# Mutations in a minibinder against a Nocardiopsis O-methyltransferase

The target was a family 3 O-methyltransferase from Nocardiopsis, or possibly one domain of it.

Target sequence: MRTEQARFEEDAMGDGPLADAYDTGLRSAAPPVDAATGAALRFLTAAIGARSVVELGTGCGTSGIWLLRGMAPDGILTTVDINAAYQDYARAAFNRSGFGAGRARLIRGSALEVLPRLTDGGYDMVSVDADQTSYPAYLDEALRLLRPGGVVVFNNVMVTSKEPDGPLRVPDRAEVAVREVMRRMREDEEFIPLLIPVGEGLLAAIRP

Starting binder sequence: MTEKERELLAVYINFLQASAQVDKNLAEALEANKGDEKKEAEERELARLYHDILDDDYADETMKIIRKFA

Predicted complex (target, then binder):
């Protein structure tokens, strides 16, 4: 018997263009967000009435579709990825989902080179699902980009490099970077943080 | 020596070894960036972060052992 959580996730994913984008991501090297994480992203964009969202890590378009589904009807997703083939898949997936020209701006490039060209205070949400070793730098850029009351979101924040019964050892660069962002969000009173235990962990914070 | 004491000692030794590796990595990074004050400061801050994480992990492993034998 399926759990209620599984029923909610399957119903939200459906069997249309979003499910197709998810399957494409699974078959490629661009791992897609799962349905629970996607549903959380859609919920967040809907709750804040997001009109302007930037996503770091386009992948094959799965998370972008979830974000767009919650955004205001005239909202624009700006999504950044260095991989042109992923963005070709994502563009097709956005179009099949009804988010064609005027709803999504796909930018090919390194996030750290693209972000400085984006407008200070111009965004309702920054969604991060790219190179984890850069998460602290992405947080710094998100703080510049977000309007007051905007939301930054980091995916895959519950990662560990330690084997379950293995010896204590030096964590890798990605784990250090992720744990630093988590520490900043817990300790800095300028954030309203929320750790959502879906997928591999989704960390959200409101910048008042 | 009890089994609890053996496990606590093993975790402590692993902690010392990991901490020493962080210090060694810092020394190498400082030599590689010698004369670049900004990069040297960045490497020292990174090492501090590694040590903070190891301290947390050591405390967590120690508590797991204490609970196991409580």
């Amino acid at each position: 018997m399926r759990t209620e959580q599984a029923r909610f996730e399957e119903d939200a994913m459906g069997d249309g263009p979003l499910a197709d984008a998810y399957d494409t991501g699974l078959r490629s090297a661009a791992p897609p967000v799962d349905a629970a994480t996607g549903a959380a992203l859609r919920f967040l964009t809907a709750a804040i009435g997001a009109r302007s969202v930037v996503e770091l890590g386009t992948g094959c378009g799965t998370s972008g579709i979830w974000l767009l589904r919650g955004m205001a009807p005239d909202g624009i997703l700006t999504t950044v990825d260095i991989n042109a083939a992923y963005q070709d898949y994502a563009r097709a997936a956005f179009n099949r989902s009804g988010f064609g020209a005027g709803r999504a701006r796909l930018i090919r490039g390194s996030a750290l080179e693209v972000l400085p060209r984006l407008t200070d205070g111009g965004y309702d949400m920054v969604s991060v699902d790219a190179d984890q070793t850069s998460y602290p730098a992405y947080l710094d850029e998100a703080l510049r980009l977000l309007r007051p009351g905007g939301v930054v979101v980091f995916n895959n924040v519950m990662v560990t490099s330690k084997e379950p019964d293995g010896p204590l050892r030096v964590p890798d660069r990605a784990e250090v970077a992720v744990r630093e962002v988590m520490r900043r969000m817990r300790e800095d009173e300028e954030f309203i943080p929320l750790l959502i235990p879906v997928g591999e962990g989704l960390l959200a914070a409101i910048r008042p | 020596m009890t089994e609890k004491e053996r496990e606590l000692l093993a975790v402590y030794i692993n902690f010392l070894q990991a901490s020493a590796q962080v210090d060694k990595n810092l020394a190498e990074a400082l030599e590689a960036n010698k004369g670049d004050e900004k990069k040297e400061a960045e490497e020292r801050e990174l090492a501090r972060l590694y040590h903070d994480i190891l301290d947390d992990d050591y405390a967590d492993e120690t508590m797991k052992i204490i609970r196991k034998f409580a």

All structures and binding effects were computed rather than measured, and they may be mistaken.

## Trial 1: L49K

Variant L49K was predicted to be roughly affinity-preserving. In binder helix 2, Leu49 had rested against the target's Val176 and Glu180. Lysine gave up Val176 but stayed against Glu180 and formed a salt bridge with it, so the charge pair may have offset the lost hydrophobic contact. The starting design remained the running best.

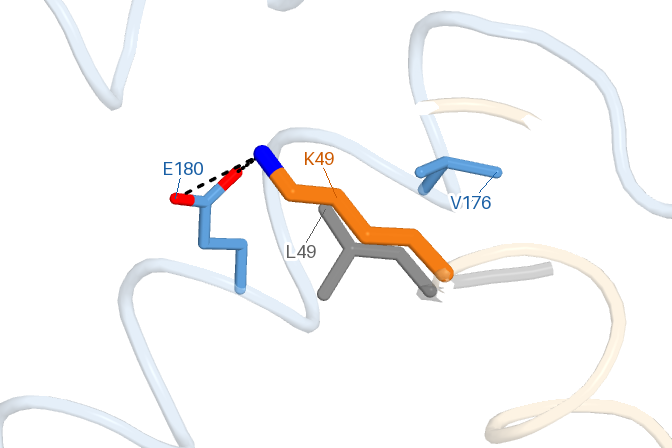
L49K beside target Val176 and Glu180, with the old side chain in gray, the new one in orange and target residues in blue. Dashes in these pictures mark polar contacts in a single prediction; the discussion ignores those that don't recur across predictions.

## Trial 2: F15I

With F15I in place, the binder was predicted to underperform the running best. Phe15, in binder helix 1, had only grazed target Leu168, and the isoleucine variant could not be placed reliably. So light a contact did not explain the decline. Phe15 was retained.

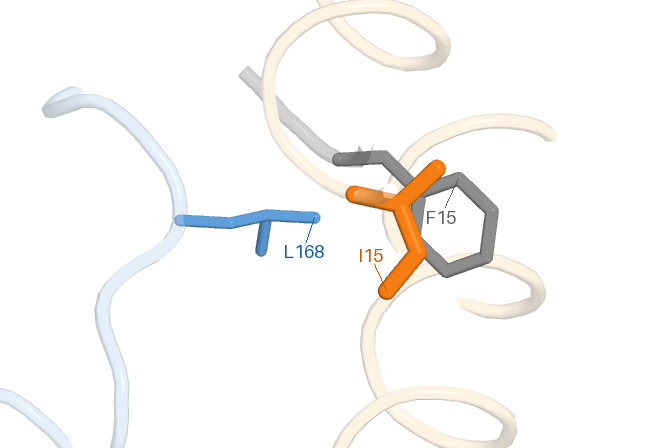
F15I shown with target Leu168.

## Trial 3: I53M

The binder with I53M was expected to bind about as avidly as the running best. Ile53, in binder helix 2, had lain against target Pro171, Val176 and Arg179. The unbranched, more flexible methionine kept the latter two and lost Pro171, apparently supplying enough nonpolar surface to compensate. The mutation was not carried forward.

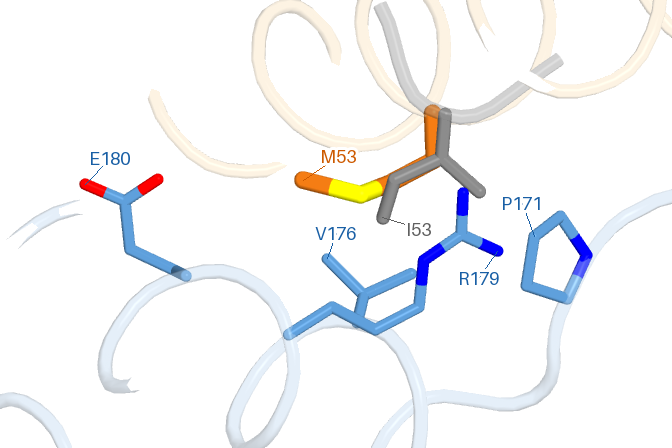
I53M among target Pro171, Val176, Arg179 and Glu180.

## Trial 4: E61P

Predicted binding after E61P was weaker. Binder Glu61 had leaned on target Lys162 and formed a salt bridge with it, whereas the proline variant gave no trustworthy bound arrangement. Proline lacks both the charge and the backbone NH that a helix uses for hydrogen bonding, so the lost pairing, a distorted helix 2 or both may have been responsible. Glu61 stayed.

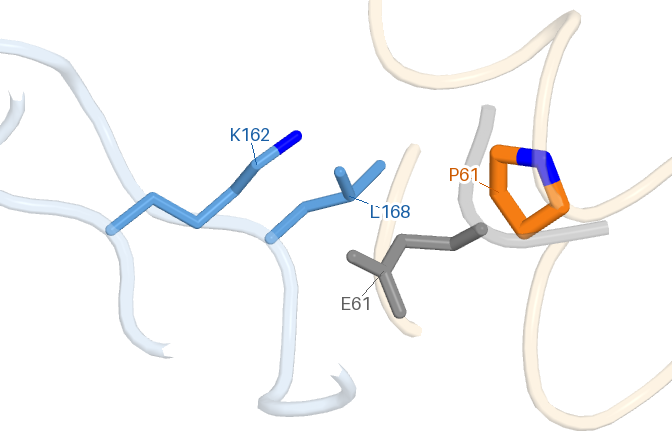
E61P shown with target Lys162 and Leu168.

## Trial 5: D57L

Against the running best, D57L was computed to be about equivalent. Asp57, in binder helix 2, had touched target Leu168 and paired with Arg179, but it also sat near the like-charged Glu175. Leucine kept only the Leu168 contact. Removing an attraction and a repulsion together plausibly left little net change, and Asp57 was kept.

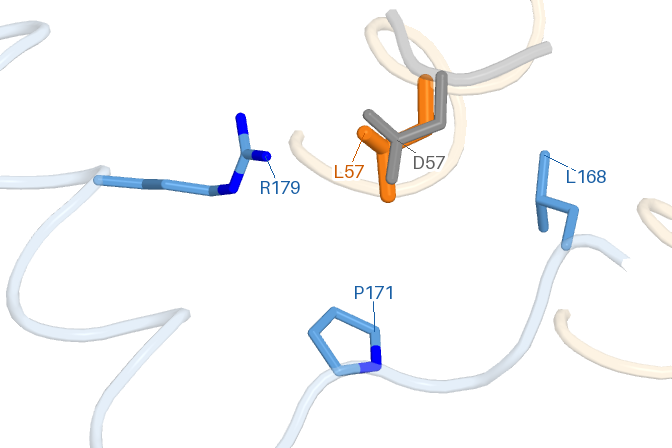
D57L with target Leu168, Pro171 and Arg179.

## Trial 6: K64R

The prediction classed K64R as essentially affinity-preserving. Lys64, in binder helix 2, had been close to another positive charge, target Lys162. Arginine instead formed a salt bridge with target Asp165. The exchange looked favorable, and the contacts did not explain why it brought no clear gain. It was set aside.

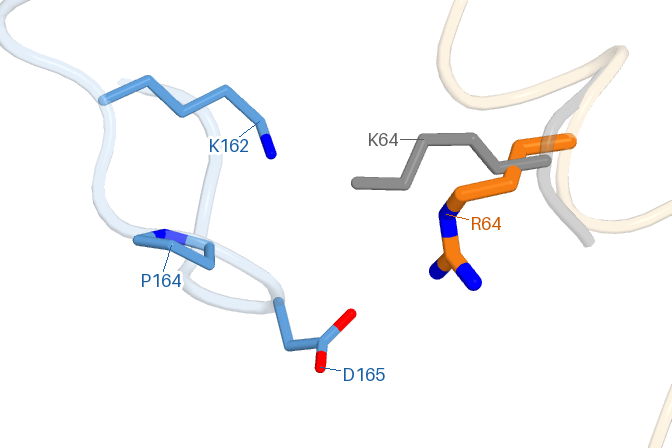
K64R near target Lys162, Pro164 and Asp165.

## Trial 7: F15Y

With F15Y in place, the modelled binder appeared to match the running best. Tyrosine brushed target Leu168 as phenylalanine had, while neighboring binder Asn14 lost contact with target Pro167. The added hydroxyl seemed to offer the interface nothing, so Phe15 remained.

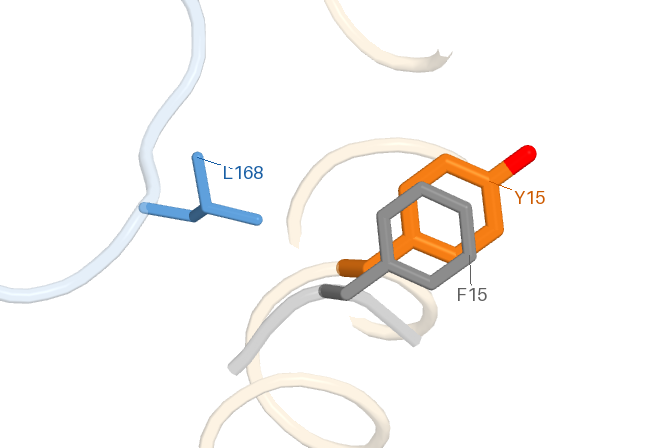
F15Y beside target Leu168.

## Trial 8: Y58W

The Y58W binder was expected to hold the target about as tightly as the running best. Tyr58, in binder helix 2, had made only glancing contact with target Leu168, and the larger tryptophan did no more. The extra ring surface apparently went unused, and the mutation was dropped.

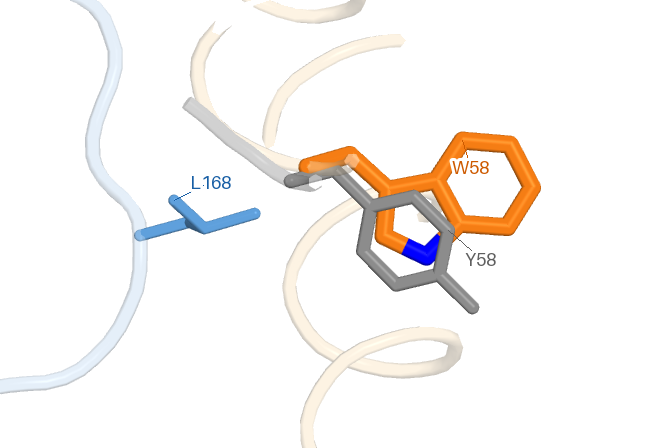
Y58W shown with target Leu168.

## Trial 9: L54Y

Computed binding after L54Y was weaker. Leu54, in binder helix 2, had made hydrophobic contact with target Pro171, but no dependable placement emerged for the tyrosine variant. A larger, rigid ring may not have fitted beside the target loop, although no contacts were available to confirm this. Leu54 was retained.

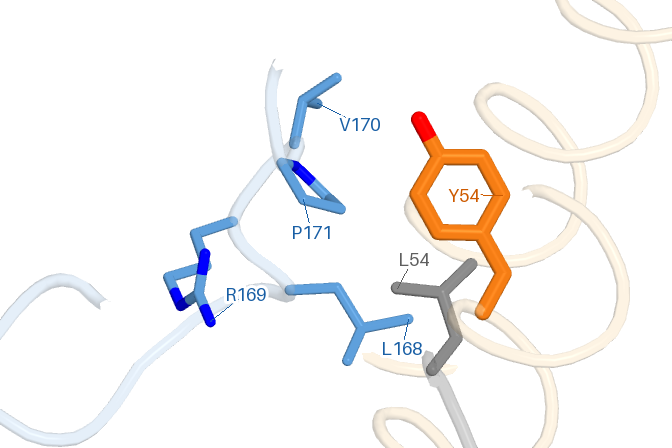
L54Y alongside target Leu168, Arg169, Val170 and Pro171.

## Trial 10: Y50Q

Compared with the running best, Y50Q was predicted to bind far more strongly. Tyr50, in binder helix 2, had pressed against target Val170, Pro171 and Val176. Glutamine touched only Pro171 and made a hydrogen bond to its backbone. Elsewhere, binder Phe15 settled against target Leu168 and binder Leu46 against target Val176, while binder Leu49 lost target Glu180.

Glutamine's amide can donate a hydrogen bond to a loop carbonyl without the bulk of a ring, and the slimmer side chain may have let both helices seat better. Y50Q was carried forward as the running best.

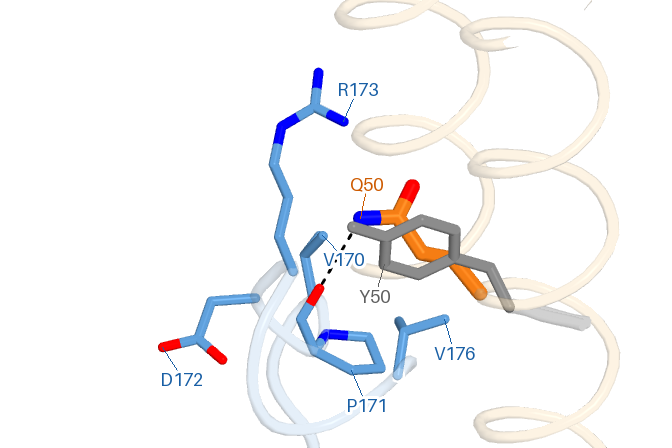
Y50Q with target Val170, Pro171, Asp172, Arg173 and Val176.

## Trial 11: D56E

Variant D56E, built on Y50Q, was predicted to leave affinity about unchanged. Asp56, in binder helix 2, had no consistent contact with the target. Glutamate, longer by one methylene, reached target Arg179 and formed a salt bridge. The cost of shedding water and ordering a flexible side chain may have cancelled that attraction. The mutation was not kept.

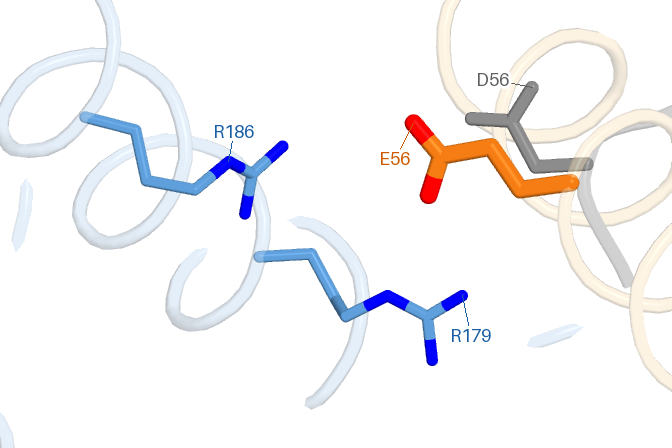
D56E shown with target Arg179 and Arg186.

## Trial 12: N14Q

With N14Q in place, the binder was predicted to be roughly level with the running best. There, Asn14 of binder helix 1 had touched target Pro167 and Leu168 and hydrogen-bonded to the Leu168 backbone. Glutamine preserved the interactions with Leu168 but lost Pro167, and the salt bridge from binder Glu61 to target Lys162 also disappeared. This suggested that neither lost interaction was essential. Asn14 stayed.

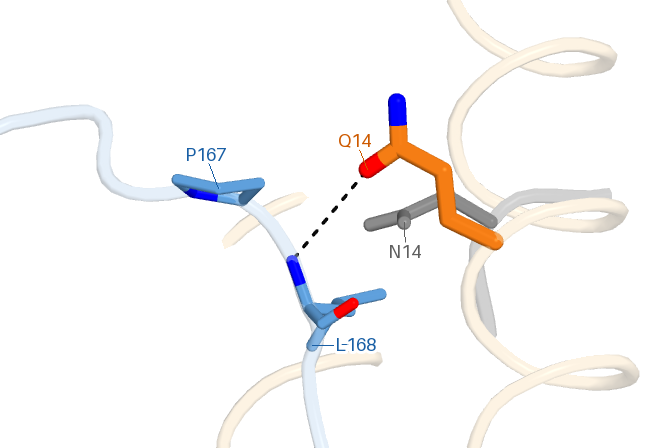
N14Q beside target Pro167 and Leu168.

## Trial 13: F15L

The binder with F15L was expected to bind about as avidly as the running best. Binder Phe15 now rested on target Leu168, and leucine did likewise, so an aromatic ring seemed unnecessary. Isoleucine may have fared worse because its β-branch suits a helix less well, though it had been tried before Y50Q, which clouded the comparison. Phe15 was kept.

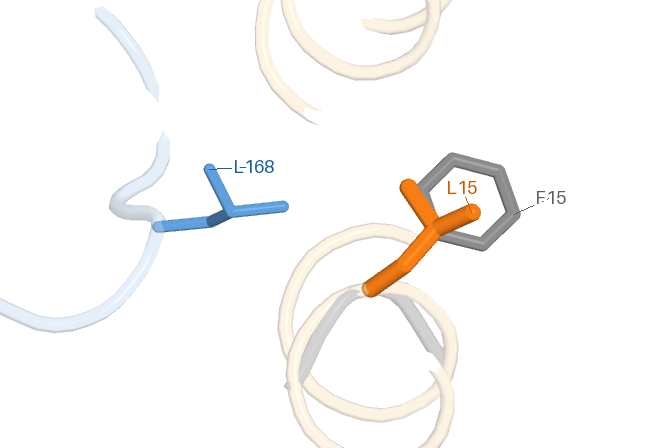
F15L next to target Leu168.

## Trial 14: A18V

Predicted binding after A18V was stronger. In the running best, Ala18 of binder helix 1 had only skimmed target Leu168, Arg169 and Val170. Valine packed against all of them, and binder Lys64 gained a salt bridge with target Asp165. The added methyl groups probably filled space along the loop that alanine had left open. A18V joined Y50Q in the running best.

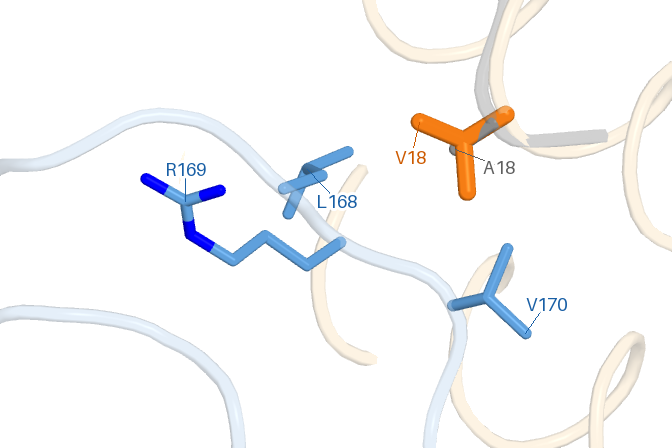
A18V with target Leu168, Arg169 and Val170.

## Trial 15: D56E in the A18V, Y50Q background

Against the updated running best, D56E was again computed to be about equivalent. Binder Asp56 still lacked a steady partner, whereas glutamate now formed salt bridges with target Arg179 and Arg183. As before, competition from water may have left these pairings with little net value. Asp56 remained.

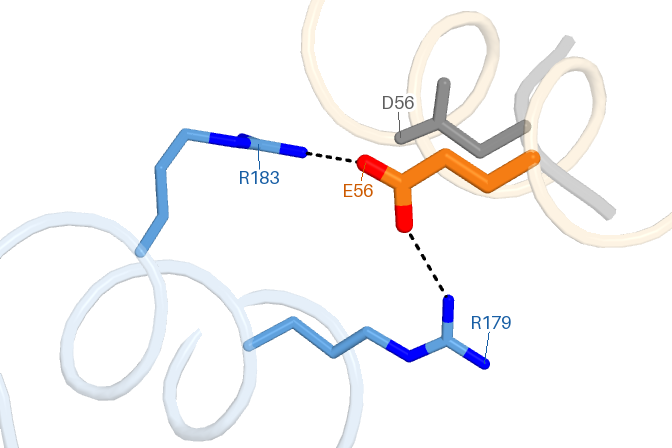
D56E shown with target Arg179 and Arg183.

## Trial 16: Q50W

Variant Q50W was predicted to be sharply affinity-lowering. Like binder Gln50, tryptophan touched target Pro171 and hydrogen-bonded to its backbone, and it also reached Val170 and Val176, as tyrosine had. Binder Tyr58 gained contact with target Leu168, while binder Lys64 lost its salt bridge to target Asp165.

Because the hydrogen bond survived, it could not by itself account for glutamine's advantage. Both aromatic residues fared far worse despite touching more of the target, which suggested that bulk here disturbed the overall fit. Gln50 was retained.

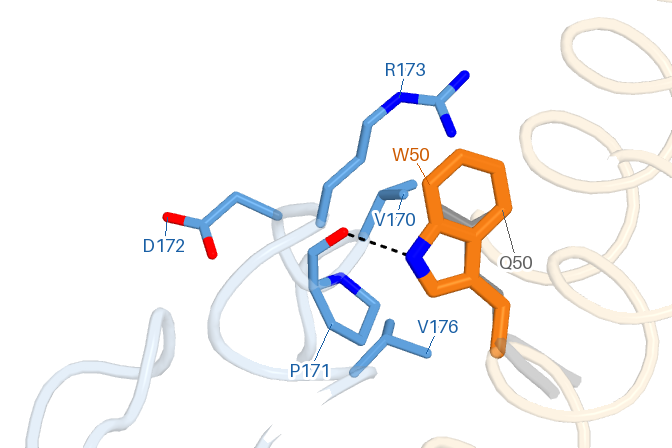
Q50W with target Val170, Pro171, Asp172, Arg173 and Val176.

## Final design: A18V and Y50Q

The best design overall carried A18V and Y50Q. It was predicted to bind far better than the start, and its interface was modelled with confidence.

Final binder sequence: MTEKERELLAVYINFLQVSAQVDKNLAEALEANKGDEKKEAEERELARLQHDILDDDYADETMKIIRKFA

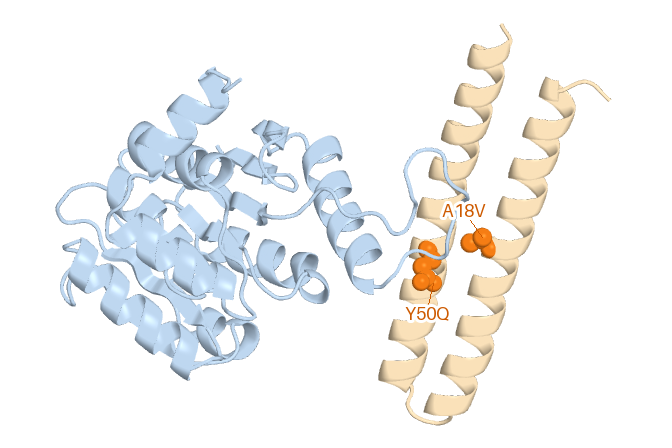
The final complex, with the target in pale blue, the binder in pale orange and the side chains changed by A18V and Y50Q as orange spheres.

## What the predictions favored for this target

The predictions favored a close fit to the target loop from Pro167 to Pro171. The clearest preferences were glutamine at binder position 50, slim and able to hydrogen-bond to the Pro171 backbone, and valine at position 18, compact and hydrophobic against Leu168 to Val170. Position 14 accepted either amide for its bond to the Leu168 backbone, and position 15 accepted phenylalanine, tyrosine or leucine. Binder Leu54 covered Pro171, while the untested Gln21 and Val22 met Val170.

On the adjoining target helix, binder Leu46, Leu49 and Ile53 supplied nonpolar contact with Val176, with lysine tolerated at 49 and methionine at 53. Binder Glu43, Asp57, Glu61 and Lys64 paired with target Arg173, Arg179, Lys162 and Asp165, respectively, although mutations that introduced salt bridges at 49, 56 or 64 gave no clear predicted gain.

The predictions argued against large aromatic residues at binder position 50 above all, and also against tyrosine at 54, isoleucine at 15 and proline at 61.